# Designing a minibinder for an Activator of Hsp90 ATPase homologue

The target is a Pseudomonadota protein annotated as containing an Activator of Hsp90 ATPase homologue 1/2-like C-terminal domain, and the sequence may cover just one domain. The binding site combines helical surfaces with neighbouring strands and loops.

Target sequence: MTEATRAGMTITKTLFLKASPERVWRFLTKKDLLATWFMAGGVDVVEGGDWIAVTNSEGKEGEPVCTGTVKEFTPPADGKDGKLVHSFTHKWLEGVDTLCTWTLVRAEGGTILTLVHSGFERVAENPFAMAADHDKGWDEHFVRLRFVVG

Starting 68-residue binder: MSYIEFWRAEFKDWVRWLLSNPPPDGNRRELLEFSLRVFERWAEEDDSFTEEARELMERLRRALEELR

Predicted structure:
């Protein structure tokens, strides 16, 4: 892993969502709500649990595609920001664990949601291209998230 | 299959789900409109995408007309 220039392999996205932090939290943690904007969830996201997204492709429904583990799990509450940290990998990442850090900050009128997705520099083949593909993918997912939460 | 092709396939499956499973009423039209624009953009970028996406685009247009 190279030095400080690896900061360029970290995706940061910030969304201003009109939904409460508690509602946004459900869309990050409940498998059926994940399905409305990202991919079908394999399981609900809980403290110390797995993070799993599954495919709906014909003949393979329910097979894991993206996997990880929950590292931090702090539901939002009055006076308390929400935080979810989980690892993230799949076969195109060569099984290399990347890290998704979600923060939910309560604001008047809604939630400031931030994703920091880091670790692409550890991918052996084409780490920049892989980061760029995920960067574009998150943009597409987040347009849907804005519509379903709000 | 490339990673981009995988995500595009998953998006198509999600649109298929959306056409069958309406979310909260206030957002369904916007999600259908957004989905149609995504396919239109892909069609401009990649002609190989066209048959299945074209059929989904037609279903999206029809669903939007029914909501008018």
């Amino acid at each position: 892993m190279t030095e400080a220039t690896r900061a360029g392999m970290t995706i940061t996205k910030t969304l201003f969502l009109k939904a409460s932090p508690e509602r946004v939290w459900r869309f990050l943690t409940k498998k059926d709500l994940l399905a409305t904007w990202f991919m079908a969830g394999g399981v609900d996201v809980v403290e110390g649990g797995d993070w799993i997204a599954v495919t709906n492709s014909e003949g393979k429904e329910g097979e894991p595609v993206c996997t990880g583990t929950v590292k931090e799990f702090t539901p939002p509450a009055d006076g308390k920001d929400g935080k979810l940290v989980h690892s993230f990998t799949h076969k195109w990442l060569e099984g290399v664990d990347t890290l998704c850090t979600w923060t939910l900050v309560r604001a008047e009128g809604g939630t400031i949601l931030t994703l920091v997705h880091s670790g692409f520099e550890r991918v052996a083949e084409n780490p920049f291209a892989m980061a760029a593909d995920h960067d574009k993918g998150w943009d597409e997912h987040f347009v849907r998230l804005r519509f379903v939460v709000g | 299959m490339s990673y981009i092709e995988f995500w595009r396939a998953e998006f198509k499956d999600w649109v298929r789900w959306l056409l069958s499973n309406p979310p909260p009423d206030g957002n369904r039209r916007e999600l259908l409109e957004f989905s149609l624009r995504v396919f239109e953009r892909w069609a401009e970028e990649d002609d190989s995408f066209t048959e299945e996406a074209r059929e989904l685009m037609e279903r999206l247009r029809r669903a939007l007309e029914e909501l008018r």

The binder's first helix initially touches target residues including Thr36, Met39, Trp92 and His134, while its second lies against Val143, Arg144 and Phe147. Each candidate adds mutations to the baseline, the best binder so far. All structures and effects here come from a structural model, so they are plausible predictions that no experiment has checked.

## 1. What do Phe6Trp, Trp7Tyr and Glu10Met do?

Together they give a predicted gain and become the baseline. In the binder's first helix, the larger Trp6 keeps target Met39, Val65 and Trp92 and also reaches Cys66. Where Trp7 only grazed target His141, Tyr7 rests against Gly137 and hydrogen-bonds to Glu140. Met10 gives up a hydrogen bond to target Thr55 but stays beside Met39, a suitably nonpolar partner. Binder Arg41 also gains a salt bridge to target Glu140. No single mutation can take the credit.

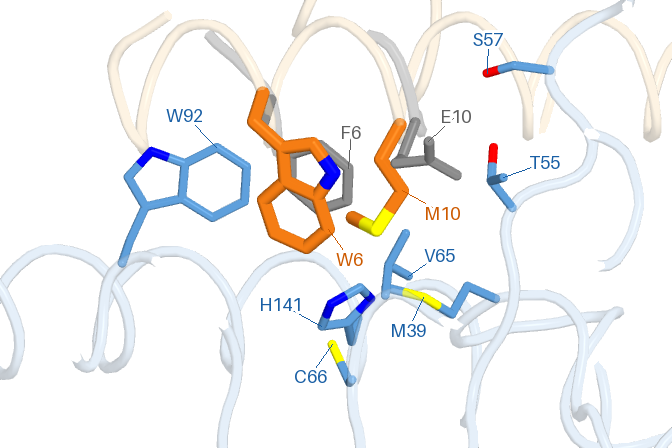
Phe6Trp and Glu10Met near target Met39, Thr55, Val65, Cys66 and Trp92, with old side chains gray, new ones orange and target residues blue. Each close-up shows one of several predicted models, with close polar atoms joined by dashes; the description keeps to bonds found in a majority of the models.

## 2. How does the binder respond to Tyr7Trp, Trp14Phe and Leu31Gly?

Predicted binding is weaker, and the model cannot place the binder reliably. The mutations remove the Tyr7 hydroxyl that bonded to target Glu140, Trp14's hydrogen bonding to the backbone of target Ala35 and Thr36, and the Leu31 side chain that covered target Arg144 and Phe147. Glycine may also loosen the second helix.

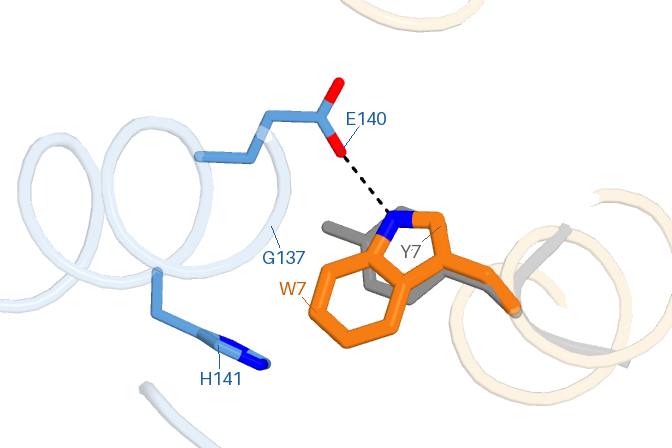
Tyr7Trp near target Gly137, Glu140 and His141.

## 3. What follows from Tyr3Leu, Tyr7His and Leu31Val?

This candidate is less likely to bind, by the model, and its position is uncertain. Binder Tyr3 spanned target His90, Trp92, Met130, Asp133 and His134, hydrogen-bonding to the last, which leucine's side chain cannot do. His7 and Val31 are also smaller than their predecessors, so lost reach is a possible cause.

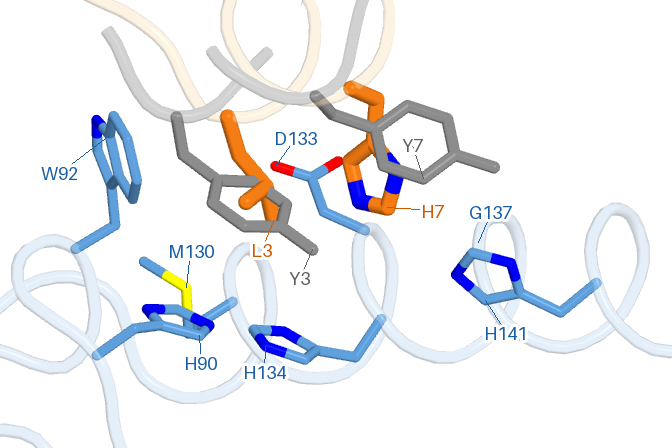
Tyr3Leu and Tyr7His near target His90, Trp92, His134, Gly137 and His141.

## 4. What about Met1Phe, Phe11Tyr, Glu30Ala and Leu31Arg?

The set is predicted to be harmful, and no dependable binding arrangement emerges. In the baseline, binder Met1 makes a backbone hydrogen bond to target Trp92, Phe11 touches target Arg144, and Glu30 touches target Phe147. Arg31 would put positive charge where leucine met Arg144, a possible but unisolated problem. The baseline stays.

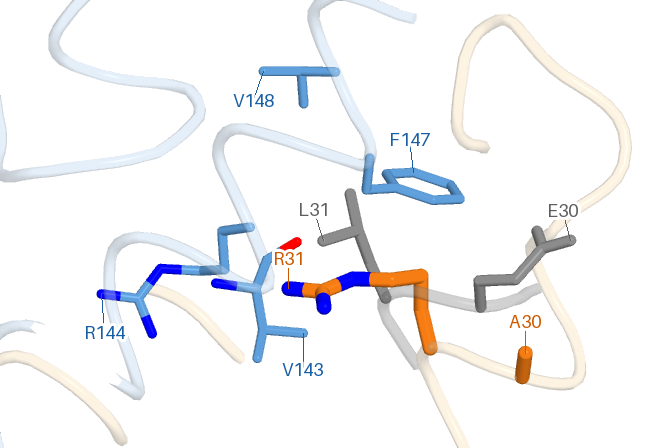
Leu31Arg and Glu30Ala near target Val143, Arg144, Phe147 and Val148.

## 5. What does Phe34Asn do alone?

Predicted binding is improved, making this the new baseline. On the binder's second helix, Phe34 lay against target Glu140, Val143 and Arg144, whereas Asn34 touches Phe147. Binder Leu31 gains target Val148, and Pro23 takes up target Thr36 as Trp17 leaves it. A smaller, polar side chain may let the helix settle better beside this partly charged surface.

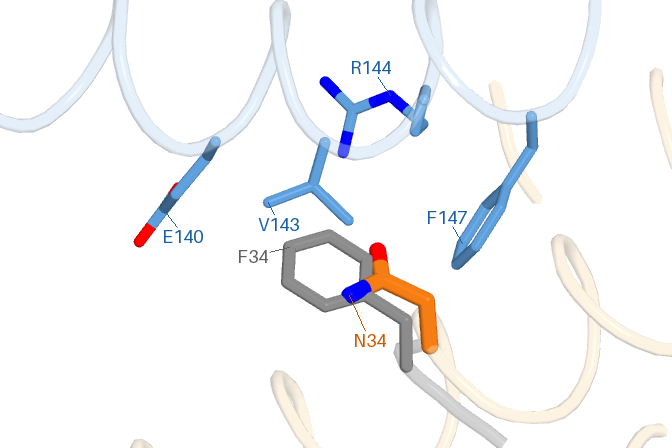
Phe34Asn near target Glu140, Val143, Arg144 and Phe147.

## 6. How does Trp14Arg fare?

It brings a large predicted loss, with no reliable placement of the binder. Trp14, in the first helix, hydrogen-bonded to the backbone of target Ala35 and lay against Arg144. Arginine removes the ring and brings like charges together, which may be costly in this baseline.

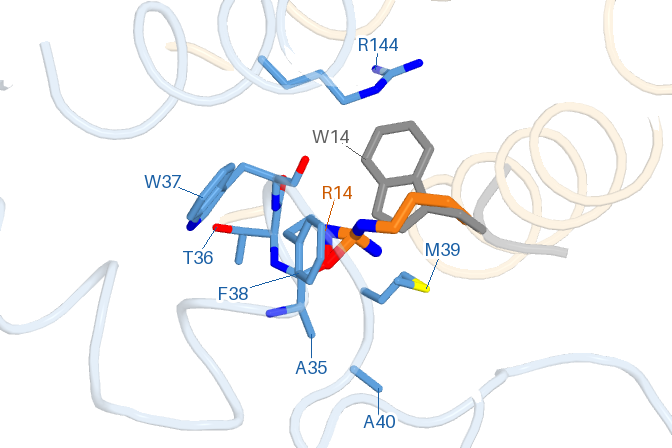
Trp14Arg near target Ala35, Thr36, Trp37, Phe38 and Arg144.

## 7. Does Arg16Lys matter?

Here it is predicted to be harmless, but it is not adopted. Both side chains are positive, and neither holds a persistent target contact from this first-helix position. Elsewhere, binder Asp13 gains target Asn56 while Pro23 loses target Thr36.

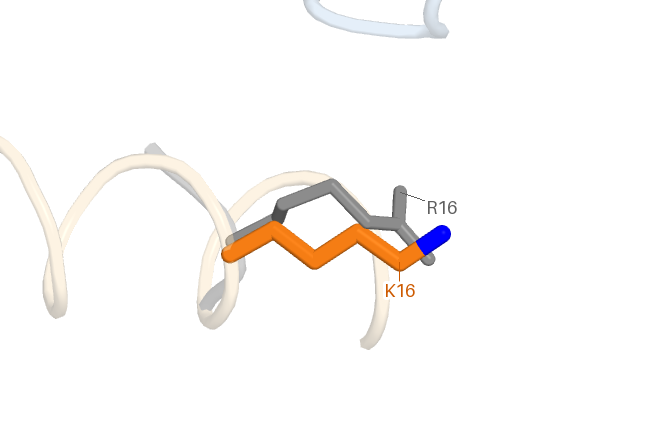
Arg16Lys, with no target residue close enough to be drawn.

## 8. What is the effect of Trp17Met?

Predicted binding is much weaker. Binder Trp17 only brushed target Ala35 and Asn56, while Met17 makes firmer contact with Ala35, so the contacts do not explain the loss. The large ring may help support the binder's own shape.

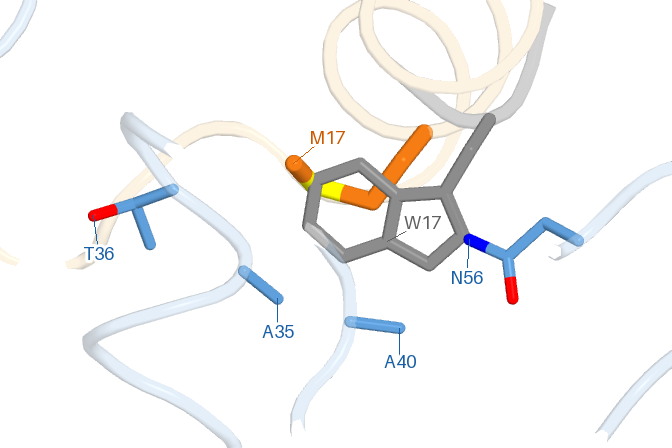
Trp17Met near target Ala35, Thr36, Ala40 and Asn56.

## 9. What comes of Arg16Lys, Arg28Asp and Glu30Arg?

Predicted binding is essentially unchanged, so the baseline stands. Binder positions 16 and 28 have no lasting target contact before or after. On the second helix, Arg30 keeps the contact with target Phe147 and adds a hydrogen bond to its backbone, while binder Pro23 loses target Thr36.

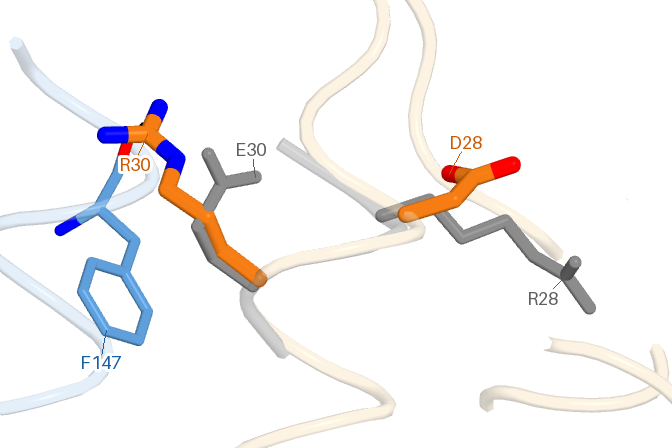
Glu30Arg and Arg28Asp, shown with target Phe147.

## 10. How do Ser2Thr, Ile4Lys, Trp14Arg and Glu30Arg combine?

The combination is predicted to be helpful and becomes the baseline. Binder Thr2 grazes target Trp92 as serine did, Lys4 gives up target Asp133, and Arg30 stays against target Phe147. Arg14 lies against target Ala35 and Arg144 despite the nearby like charge. Binder Asp13 gains a hydrogen bond to target Thr55 and Tyr7 meets target His141, although Tyr3 loses its bond to target His134.

Trp14Arg alone was a large predicted loss, so its effect evidently depends on the accompanying mutations. The contacts do not reveal which one makes the difference.

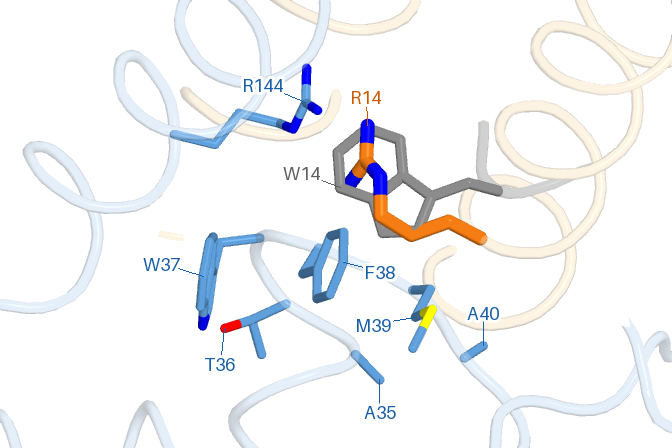
Trp14Arg near target Ala35, Thr36, Trp37, Phe38 and Arg144.

## 11. What happens with Thr2Ile, Leu18Tyr and Arg30Lys?

By the model, this candidate is far less likely to bind. Binder Ile2 sits more firmly against target Trp92. Where Leu18 skimmed target Ala35 and Thr36, Tyr18 touches Thr36 and Arg144 and bonds to the Thr36 backbone. However, Lys30 loses target Phe147, Tyr7 loses its bond to target Glu140, and binder Trp17 and Asn27 lose target Ala40 and Val148, respectively. The new contacts may come at the expense of the wider fit.

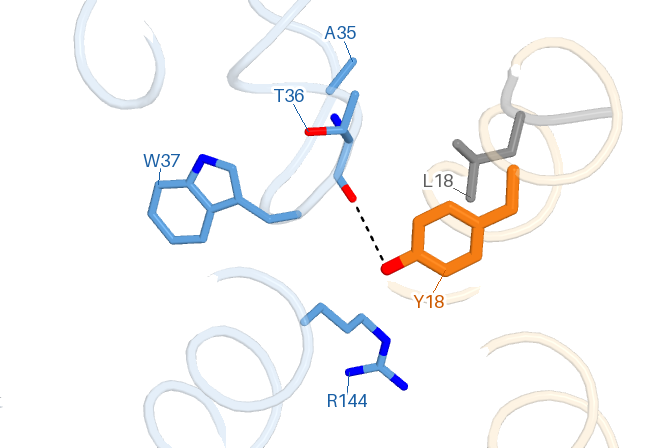
Leu18Tyr near target Ala35, Thr36, Trp37 and Arg144.

## 12. Does Ala9Glu make a difference?

Predicted binding is reduced. Neither side chain makes steady target contact from this first-helix position. Binder Trp17 loses target Ala40, but Met1 gains a backbone bond to target Trp92 and Asp25 a salt bridge to target Arg23. These shifts give no clear explanation.

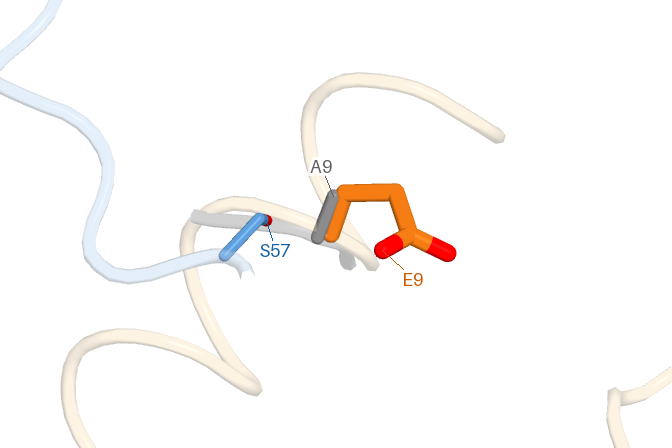
Ala9Glu near target Ser57.

## 13. What does Met1Glu change?

It yields a predicted gain and is carried forward. At the binder's N-terminus, Met1 rested against target Trp92, while Glu1 forms a salt bridge with neighbouring Lys91. Binder Asp25 also pairs with target Arg23. Matching the positive charge on the target loop plausibly explains the benefit.

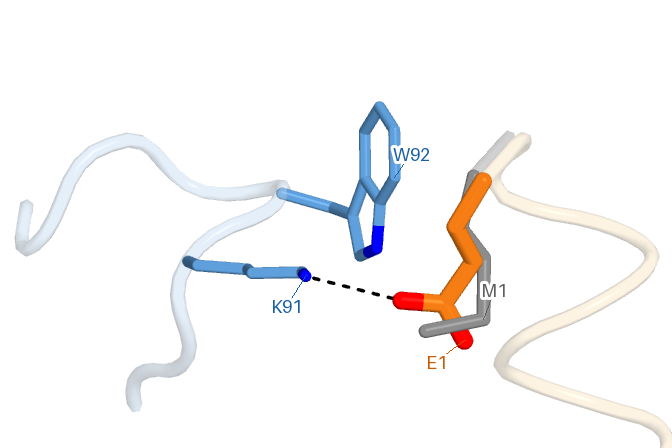
Met1Glu near target Lys91 and Trp92.

## 14. How do Ala9Glu, Arg16Lys and Arg28Asp fare together?

Predicted binding falls sharply. Binder positions 9 and 28 remain without steady contacts, but in this baseline Arg16 hydrogen-bonds to target Asn56, and Lys16 does not. Binder Asp13 loses its backbone bond to Asn56 and its packing with target Thr55, and Trp6 loses target Val65. New contacts from binder Tyr7, Phe11 and Trp17 apparently do not compensate.

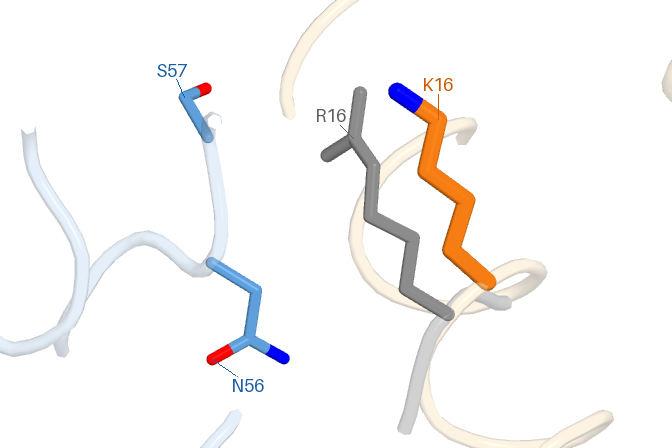
Arg16Lys near target Asn56 and Ser57.

## 15. What results from Ala9Glu, Arg16Lys and Gly26Pro?

These are predicted to be very harmful. Binder positions 9 and 26 hold no target contact either way, though proline could constrain the loop between the helices. Binder Lys16 and the Asp13 backbone again miss their bonds to target Asn56, and Asp25 loses its salt bridge to target Arg23.

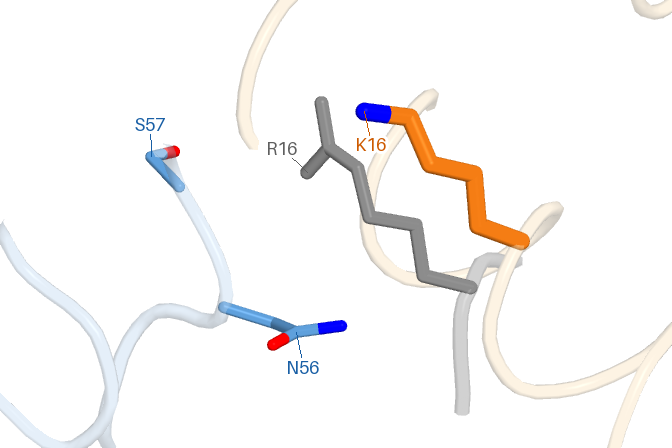
Arg16Lys beside target Asn56 and Ser57.

## 16. What does Arg16Lys alone do to this baseline?

Predicted binding is much weaker. Binder Lys16 only grazes target Asn56, and Asp13 loses hydrogen bonds to target Asn56 and Ser57. Arginine's longer reach and branched hydrogen-bonding tip may hold this network together. That would fit candidates 7 and 9, where Arg16 had no partner and predicted binding was unchanged. This mutation could also account for much of the loss in candidates 14 and 15.

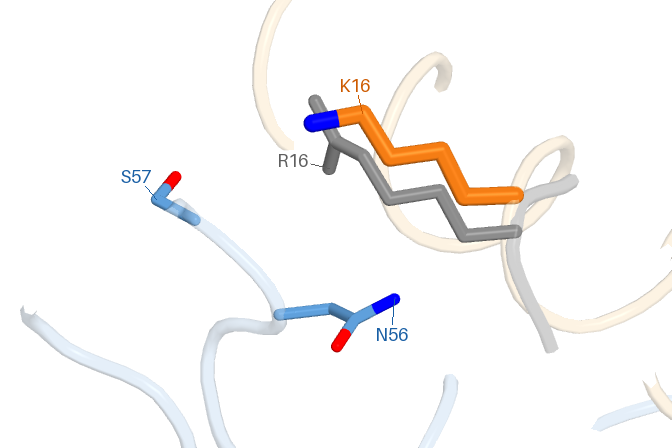
Arg16Lys with target Asn56 and Ser57.

## What the predictions favor

Candidate 13 is the best overall, with a confidently modelled interface and far stronger predicted binding than the starting design. It carries Met1Glu, Ser2Thr, Ile4Lys, Phe6Trp, Trp7Tyr, Glu10Met, Trp14Arg, Glu30Arg and Phe34Asn.

Final binder: ETYKEWYRAMFKDRVRWLLSNPPPDGNRRRLLENSLRVFERWAEEDDSFTEEARELMERLRRALEELR

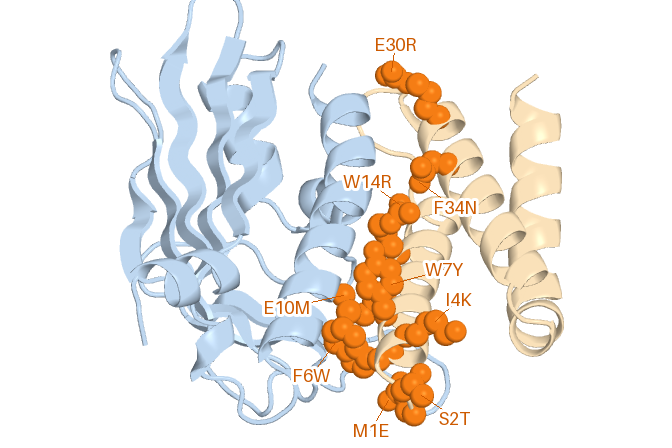
The whole final complex, with the target pale blue, the binder pale orange and side chains that differ from the start as orange spheres.

At the binder's N-terminal end, the predictions favor an acid at position 1 for target Lys91, and aromatic Tyr3 and Trp6 against target His90 and Trp92. Tyr7 supplies a hydrogen bond to target Glu140, and nonpolar Met10 meets target Met39. Support for positions 3, 6, 7 and 10 comes only from contacts and grouped mutations.

Further along, the target's Thr55, Asn56 and Ser57 suit a polar network from binder Asp13 and Arg16. Bulky Trp17 covers target Asp32, Ala35, Thr36 and Ala40, and binder Asp25 pairs with target Arg23. On the second helix, the model favors a long side chain such as Arg30 against target Phe147, hydrophobic Leu31 against Thr36, Arg144 and Val148, and small, polar Asn34, which now hydrogen-bonds to Arg144.

The predictions argue against methionine at binder position 17, glutamate at 9, and lysine at 16 once the Asn56 bond has formed. Shrinking or charging Leu31 is suspect, though it is never tested alone. Arginine at 14, close to target Arg144, is favored only together with its accompanying mutations and is best avoided as a lone change.